# Fitting an antibody to a polymerase beta nucleotidyltransferase domain

A phenylalanine sits in a loop just past an acid-rich helix on our target, a polymerase beta nucleotidyltransferase domain-containing protein from Gammaproteobacteria. Our binder is an antibody Fv, numbered sequentially along each chain. Every structure and binding effect here is computed, not measured.

Target: MDCGLNERVIRQIQQVMAENPEIGKAILYGSRAKGNYRNGSDIDLTLIADNEASLILDSIYQLDEQLDALFLPYSFDLSILSEIDNSNLVQHIQRVGVVFYQKISKNSVEIS

Starting binder: VH: EVQLQQSGPELVKPGASVKMSCKASGYTFTKYGMHWVKQKPGQGLEWIGYIKPKTDKTKYNEKFKGKATLTSDKSSSTAYMELSSLTSEDSAVYYCARLGSSHYWGQGTLVTVSA VL: DIVMTQSPATLSVTPGDRVSLSCRASQSVKNKLHWYRQKSHESPRLLIKYATTLESGIPSRFSGSGSGSDFTLSINSVEPEDVGVYYCQNKRRPVLTFGSGTKLEIK

Folding the sequences together gives this model.
Amino acid sequence: MDCGLNERVIRQIQQVMAENPEIGKAILYGSRAKGNYRNGSDIDLTLIADNEASLILDSIYQLDEQLDALFLPYSFDLSILSEIDNSNLVQHIQRVGVVFYQKISKNSVEIS
Amino acid sequence: EVQLQQSGPELVKPGASVKMSCKASGYTFTKYGMHWVKQKPGQGLEWIGYIKPKTDKTKYNEKFKGKATLTSDKSSSTAYMELSSLTSEDSAVYYCARLGSSHYWGQGTLVTVSA
Amino acid sequence: DIVMTQSPATLSVTPGDRVSLSCRASQSVKNKLHWYRQKSHESPRLLIKYATTLESGIPSRFSGSGSGSDFTLSINSVEPEDVGVYYCQNKRRPVLTFGSGTKLEIK
């Protein structure tokens, strides 16, 4: 994906998400998804819970701590998609959002 | 049941160095980073820096570069801070802290620099 | 560096009063702002995380509001145990900084 982040940075963020089994998917939106980002632009990510898991506000806070520990020069704006009240924002995410991270299921591997 | 147990008070002379410890228990030490914070008597809190024990990567407040050195030992679940070239300005209580979704603080290590 | 400015420096109150403590950041910290209380001879204790989220075990008389650069800690009915110094702290990279503190006293 072309979001203004190099491949190593993308993999570091994805690896942190993989260490949190309650996260099923992360959707990038905002300027980095639209391609009108600047060097200091936030990384806007909204999360979708894994099957049968749940995401709560503390899940976001723990992820924020783990991303801070990467020492990247970026600020993260984290949310849970199902908790967003602003319907215009949800429609924006549906229109321009791109999958940043998708959990790989053991069951999916066995099917193939 | 997360606990951060810090080493005892230190009385040291100007120009010397001191190394203090922060032993973590009740959680996986390598999963979370450790912050260090200074508090001079009767004054506020000042962030020194951060270490990630899994990788030993550090981030320092610019004011403390060259003054403080952060290390860790995964096998003992212990974080360390060394202060070098001590002056009276270094006399303070020093805290270790895990500042994530929940915040945990050690009890503090008093350092007194006395001629 | 982000400078955190707290006001007032000292607040003297009567039990039962509603009080508000101010914290201003020199740059936006979005919601990455935490509030602590430090009692004499103790480590700081987290009260409010991410500007508005009450920490587990903290009484509901404490609340936080604000975002960006202007934040408020409120105590809707002060109790004698609330005496101490209250600090705001930003957690936005690259520098983690604390405010100068507000000392809360009982008259």
């Amino acid at each position: 994906m072309d979001c203004g982040l190099n491949e190593r940075v993308i993999r570091q963020i994805q690896q942190v998400m993989a260490e949190n089994p309650e996260i099923g998917k992360a959707i990038l939106y905002g300027s980095r998804a639209k391609g009108n980002y600047r060097n200091g632009s936030d990384i806007d990510l909204t999360l979708i819970a894994d099957n049968e898991a749940s995401l709560i506000l503390d899940s976001i806070y723990q992820l924020d701590e783990q991303l801070d520990a990467l020492f990247l020069p970026y600020s993260f704006d984290l949310s849970i998609l199902s908790e967003i009240d602003n319907s215009n924002l949800v429609q924006h995410i549906q229109r321009v959002g791109v999958v940043f991270y998708q959990k790989i299921s053991k069951n999916s591997v066995e099917i193939s | 049941e997360v606990q951060l147990q810090q080493s005892g008070p230190e009385l040291v002379k100007p120009g010397a160095s001191v190394k203090m410890s922060c032993k973590a228990s009740g959680y996986t030490f390598t999963k979370y980073g450790m912050h260090w914070v200074k508090q001079k008597p009767g004054q506020g809190l000042e962030w020194i820096g951060y270490i990630k024990p899994k990788t030993d990567k550090t981030k320092y407040n610019e004011k403390f570069k060259g003054k403080a050195t952060l290390t860790s030992d995964k096998s003992s679940s212990t974080a360390y801070m060394e202060l070098s070239s001590l002056t009276s300005e270094d006399s303070a209580v020093y805290y270790c802290a895990r500042l994530g979704s929940s915040h945990y603080w050690g009890q503090g290590t008093l350092v007194t620099v006395s001629a | 560096d982000i400078v955190m400015t707290q006001s007032p420096a000292t607040l003297s109150v009567t039990p039962g009063d509603r009080v508000s403590l101010s914290c201003r950041a020199s740059q936006s910290v979005k919601n990455k702002l935490h509030w602590y209380r430090q009692k004499s001879h103790e480590s700081p204790r987290l009260l409010i995380k991410y500007a508005t989220t009450l920490e587990s075990g903290i009484p509901s008389r404490f609340s936080g509001s604000g975002s960006g650069s202007d934040f408020t800690l409120s105590i809707n009915s002060v109790e004698p145990e609330d005496v101490g110094v209250y600090y705001c702290q930003n957690k936005r990279r690259p520098v983690l900084t604390f405010g100068s503190g507000t000392k809360l006293e009982i008259k």

Each mutant is built on and compared with the working design, the best so far.

## Mutant 1

Q: With heavy-chain K54->Y/T58->I and light-chain K30->I/Y50->T, would the predicted complex be more or less stable?

A: Much less stable. Heavy-chain K54 and light-chain K30 form salt bridges with target E19 and D42, which neutral replacements cannot. Light-chain Y50 lies against target Y61 and hydrogen-bonds to D64. The mutant has no reliable pose, so blame cannot be assigned.

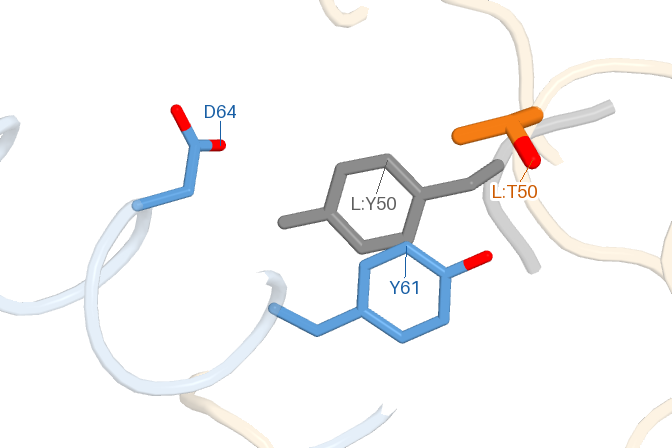
Light-chain Y50->T, overlaid on the earlier pose near target Y61 and D64, with the old side chain gray, the new orange and the target's residues blue. Throughout, dashed lines are the polar contacts of just the one model drawn; some don't hold up in repeat predictions, and the text doesn't count them.

## Mutant 2

Q: How does heavy-chain K52->Y affect predicted recognition?

A: Recognition improves. In CDR-H2, the lysine touches target A69, while the tyrosine reaches both A69 and F71. A ring plausibly suits this nonpolar patch, even though light-chain R92 loses its salt bridge to target D42. This becomes the working design.

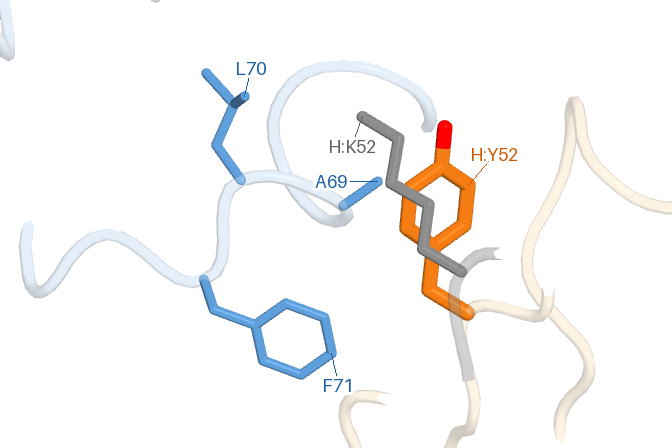
Heavy-chain K52->Y beside target A69, L70 and F71.

## Mutant 3

Q: Is heavy-chain Y52->F/K57->Y with light-chain K30->R/R93->Y predicted to be the better binder?

A: No, far worse. Beforehand, the heavy-chain pair touches target F71, light-chain K30 pairs with target D42 and D77, and light-chain R93 rests against target D68 and F76. No dependable pose emerges afterwards, so contacts cannot explain the drop.

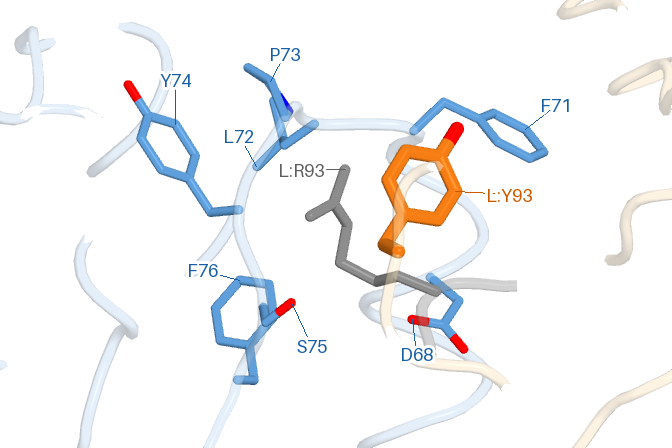
Light-chain R93->Y near target D68 and F71 through F76.

## Mutant 4

Q: Any predicted binding benefit from heavy-chain L99->G?

A: No benefit, no harm. Either residue only grazes target E65 from CDR-H3. The pose shifts: heavy-chain H35 gains a hydrogen bond to target E65, while heavy-chain Y50 and Y52 leave target F71. Gains and losses may cancel, and we keep the leucine.

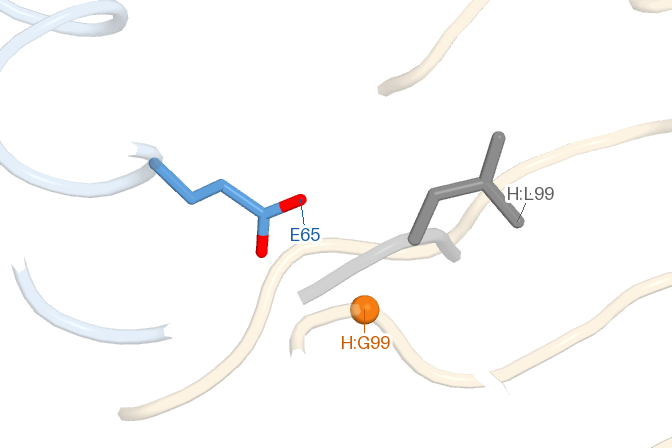
Heavy-chain L99->G near target E65.

## Mutant 5

Q: What do heavy-chain Y50->F/T58->L and light-chain Y50->F/R93->L mean for target engagement?

A: Probably much weaker engagement. Both new phenylalanines keep their aromatic partners, target F71 for the heavy chain and Y61 for the light, and heavy-chain 58 stays peripheral. Light-chain 93 moves from target D68 and F76 to P73 and Y74. Removing hydroxyls and a positive charge near acids may hurt, but no cause is isolated.

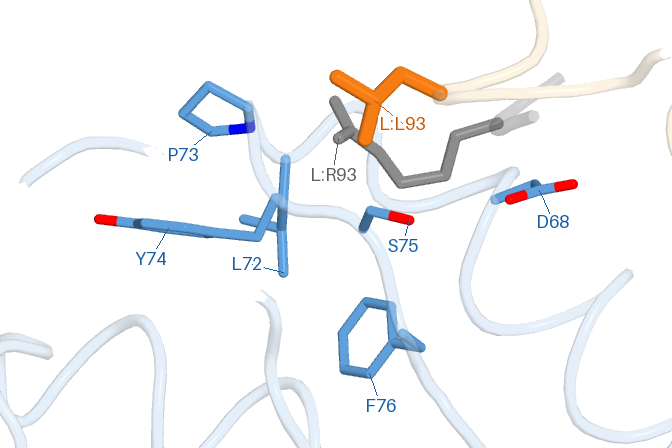
Light-chain R93->L near target D68 and L72 through F76.

## Mutant 6

Q: Would heavy-chain Y32->N/Y50->H make the modelled complex more or less stable?

A: More stable. In CDR-H1, N32 trades the tyrosine's contact with target E65 for a hydrogen bond to Q62, while H50 stays against target F71. Heavy-chain H35 gains a hydrogen bond to target E65, and light-chain R92 regains target D42. Smaller polar residues may fit this helix better. We carry both forward.

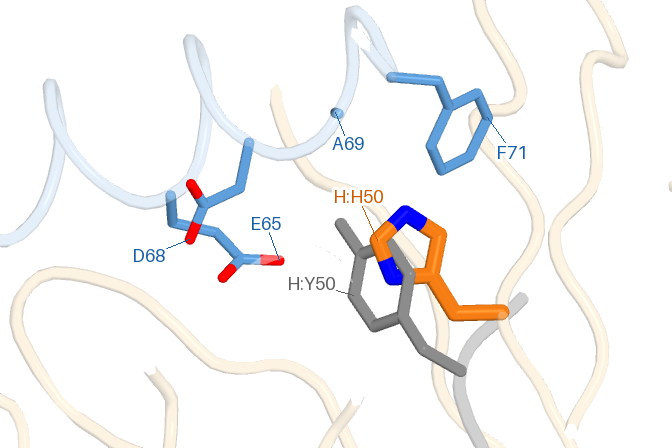
Heavy-chain Y50->H near target E65, D68, A69 and F71.

## Mutant 7

Q: What happens to predicted recognition with heavy-chain H50->Q/L99->P/S101->N and light-chain Y50->M?

A: Recognition suffers. The heavy-chain replacements keep their contacts, and N101 adds a backbone hydrogen bond to target Q62. However, light-chain M50 holds only target Y61, giving up the hydrogen bond to D64, and heavy-chain H35 loses its bond to target E65. Those losses may outweigh the gain.

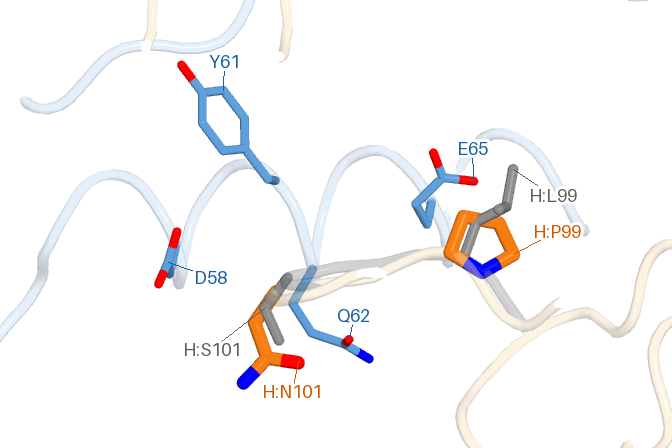
Heavy-chain S101->N/L99->P near target D58, Y61, Q62 and E65.

## Mutant 8

Q: Does heavy-chain G100->V with light-chain R93->N give a better predicted binder?

A: No, a far worse one. The valine presses against target Y61, Q62 and E65, which glycine only skims, and the asparagine hydrogen-bonds to the backbone of target L72 and Y74. But heavy-chain H50 leaves target F71, and light-chain Y50 loses its bond to target D64. New contacts may come at the expense of more useful ones.

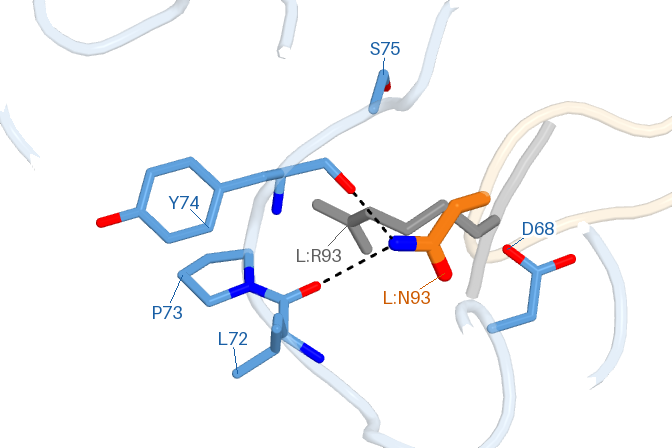
Light-chain R93->N near target D68 and L72 through S75.

## Mutant 9

Q: Any binding benefit from heavy-chain L99->M and light-chain R92->V/R93->K/P94->A?

A: Yes, a predicted benefit. In CDR-L3, K93 and A94 both hydrogen-bond through their backbones to target D68, and they touch target P73 and F71 respectively. Alanine offers a backbone NH that proline lacks. This plausibly offsets light-chain V92 giving up target D42 and S75, and heavy-chain M99 loosening from target E65. All four enter the working design and share the credit.

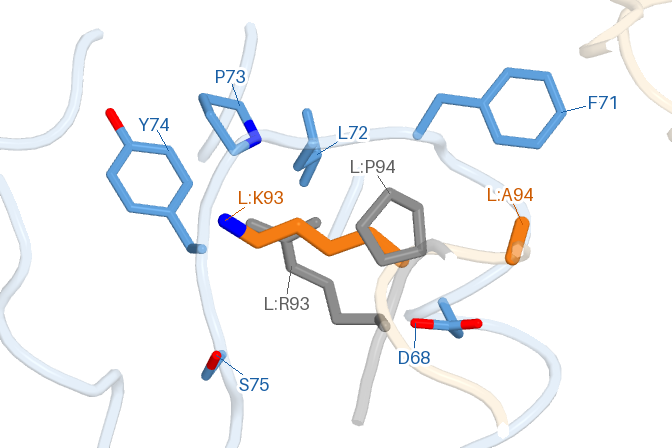
Light-chain R93->K/P94->A near target D68 and F71 through S75.

## Mutant 10

Q: What should heavy-chain K31->I do to target engagement?

A: Probably weaken it. The lysine lies along target E19 and Q66 and hydrogen-bonds to the E19 backbone. Isoleucine has no side-chain donor and merely brushes target Q62 and Q66. The CDR-L3 backbone bonds to target D68 also vanish, suggesting an effect across the interface.

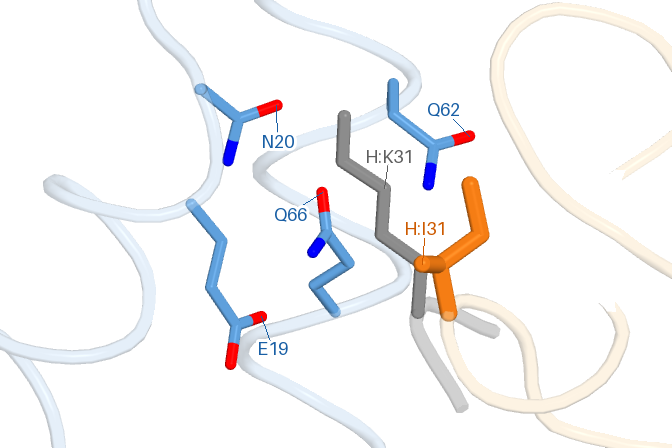
Heavy-chain K31->I near target E19, N20, Q62 and Q66.

## Mutant 11

Q: With heavy-chain G100->L and light-chain K30->R/K93->T/A94->D, is the complex expected to be more or less stable?

A: Less stable. Light-chain R30 preserves the salt bridge to target D42, and heavy-chain L100 meets target E65 and D68. But light-chain T93 and D94 lose the backbone bonds to target D68. The new aspartate makes no lasting contact, perhaps because like charges repel.

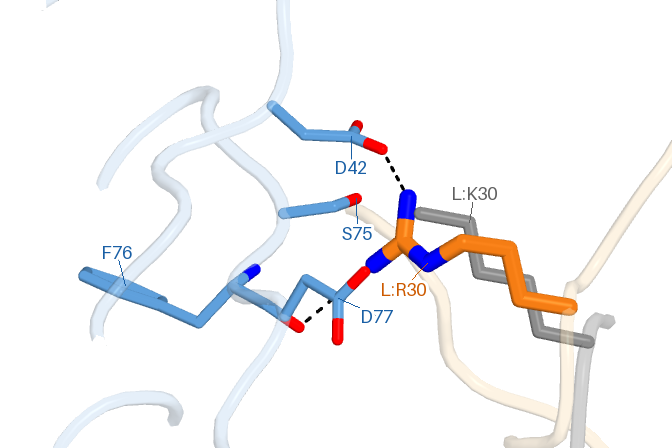
Light-chain K30->R near target D42, S75, F76 and D77.

## Mutant 12

Q: How does predicted recognition respond to heavy-chain H50->Y/M99->G?

A: It suffers. The tyrosine keeps target F71 but loses A69, while position 99 still only grazes target E65. Heavy-chain K31 and S101 lose hydrogen bonds to target E19 and Q62. Since glycine at 99 is neutral in mutant 4, the tyrosine is the likelier cause, though the background differs.

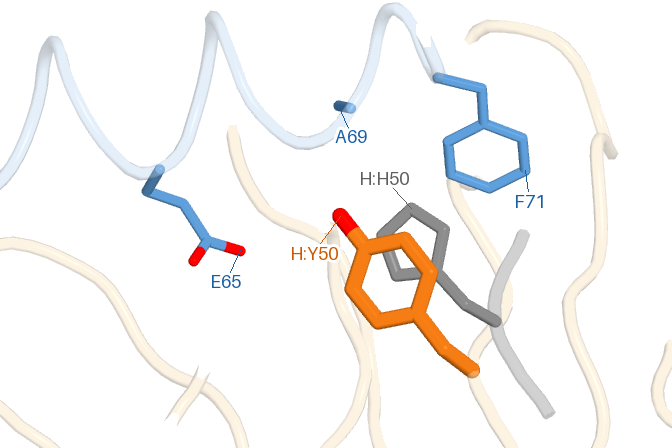
Heavy-chain H50->Y near target E65, A69 and F71.

## Mutant 13

Q: Is heavy-chain G100->R predicted to bind better?

A: No, far worse. Arginine contacts target Q62 and E65 but forms no salt bridge. Heavy-chain K31, N32 and H50 lose interactions with target E19, Q62 and A69 respectively. Together with the valine and leucine mutants, this suggests that there is little room for a side chain here.

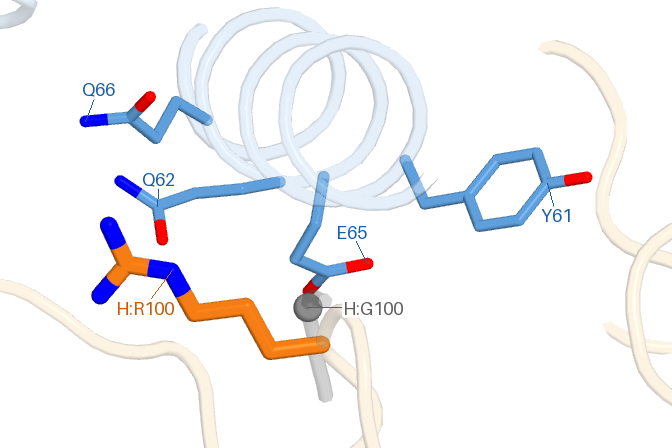
Heavy-chain G100->R near target Y61, Q62, E65 and Q66.

## Mutant 14

Q: Any predicted benefit from light-chain Y50->L?

A: None. It is a large liability. Leucine still touches target Y61 from CDR-L2 but cannot hydrogen-bond to D64. The CDR-L3 backbone bonds to target D68 also go, and a new salt bridge from light-chain K91 to target D64 does not compensate. Ring and hydroxyl probably both matter, since every replacement tried here belongs to a poorer mutant.

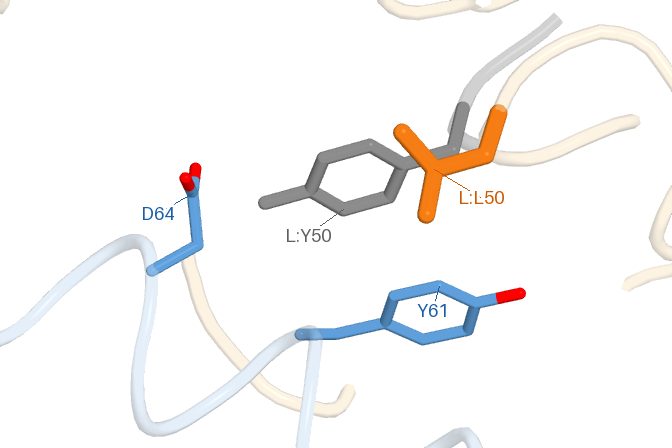
Light-chain Y50->L beside target Y61 and D64.

## Mutant 15

Q: What follows for engagement from heavy-chain N32->L/H50->Y/Y52->S and light-chain A94->G?

A: Probably weaker engagement. Heavy-chain Y50 gains a hydrogen bond to target E65, and heavy-chain S52 touches target F71 instead of A69. But heavy-chain L32 cannot hydrogen-bond to target Q62, and light-chain K93 and G94 lose their backbone bonds to target D68. These polar losses may dominate.

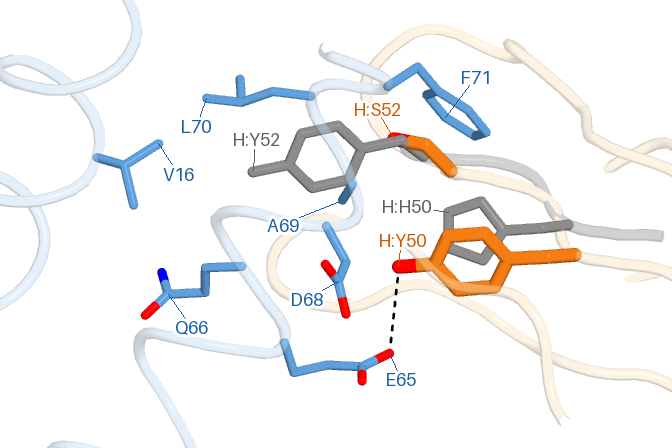
Heavy-chain H50->Y/Y52->S near target E65, Q66, D68, A69 and F71.

## The resulting design

Mutant 9 is the best overall, with a confidently modelled interface and far better predicted binding than the start. It carries heavy-chain Y32->N/Y50->H/K52->Y/L99->M and light-chain R92->V/R93->K/P94->A.

Final binder: VH: EVQLQQSGPELVKPGASVKMSCKASGYTFTKNGMHWVKQKPGQGLEWIGHIYPKTDKTKYNEKFKGKATLTSDKSSSTAYMELSSLTSEDSAVYYCARMGSSHYWGQGTLVTVSA VL: DIVMTQSPATLSVTPGDRVSLSCRASQSVKNKLHWYRQKSHESPRLLIKYATTLESGIPSRFSGSGSGSDFTLSINSVEPEDVGVYYCQNKVKAVLTFGSGTKLEIK

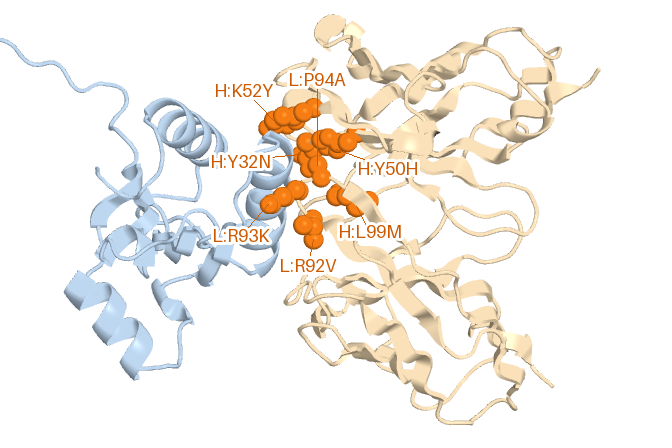
The final complex, with the target pale blue, the binder pale orange and side chains that differ from the start as orange spheres.

## What this target wants

The predictions favor rings at heavy-chain 50 and 52, histidine and tyrosine respectively, over target A69 and F71. They favor light-chain Y50 against target Y61 and D64, a small polar heavy-chain 32 for target Q62, and heavy-chain K31 reaching the target E19 backbone. Light-chain 93 and 94 do best presenting their backbones to target D68.

Lysines meet the target's acids in the favored model: heavy-chain K54 pairs with target E19, and light-chain K30, K32, K49 and K91 with target D42, D64, D58 and the E65/D68 pair respectively, though none is tested alone.

Heavy-chain 99 appears more tolerant. The predictions argue against bulk at heavy-chain 100, against replacing hydrogen-bonding residues at heavy-chain 31 or light-chain 50 with aliphatic ones and, more tentatively, against an acid at light-chain 94.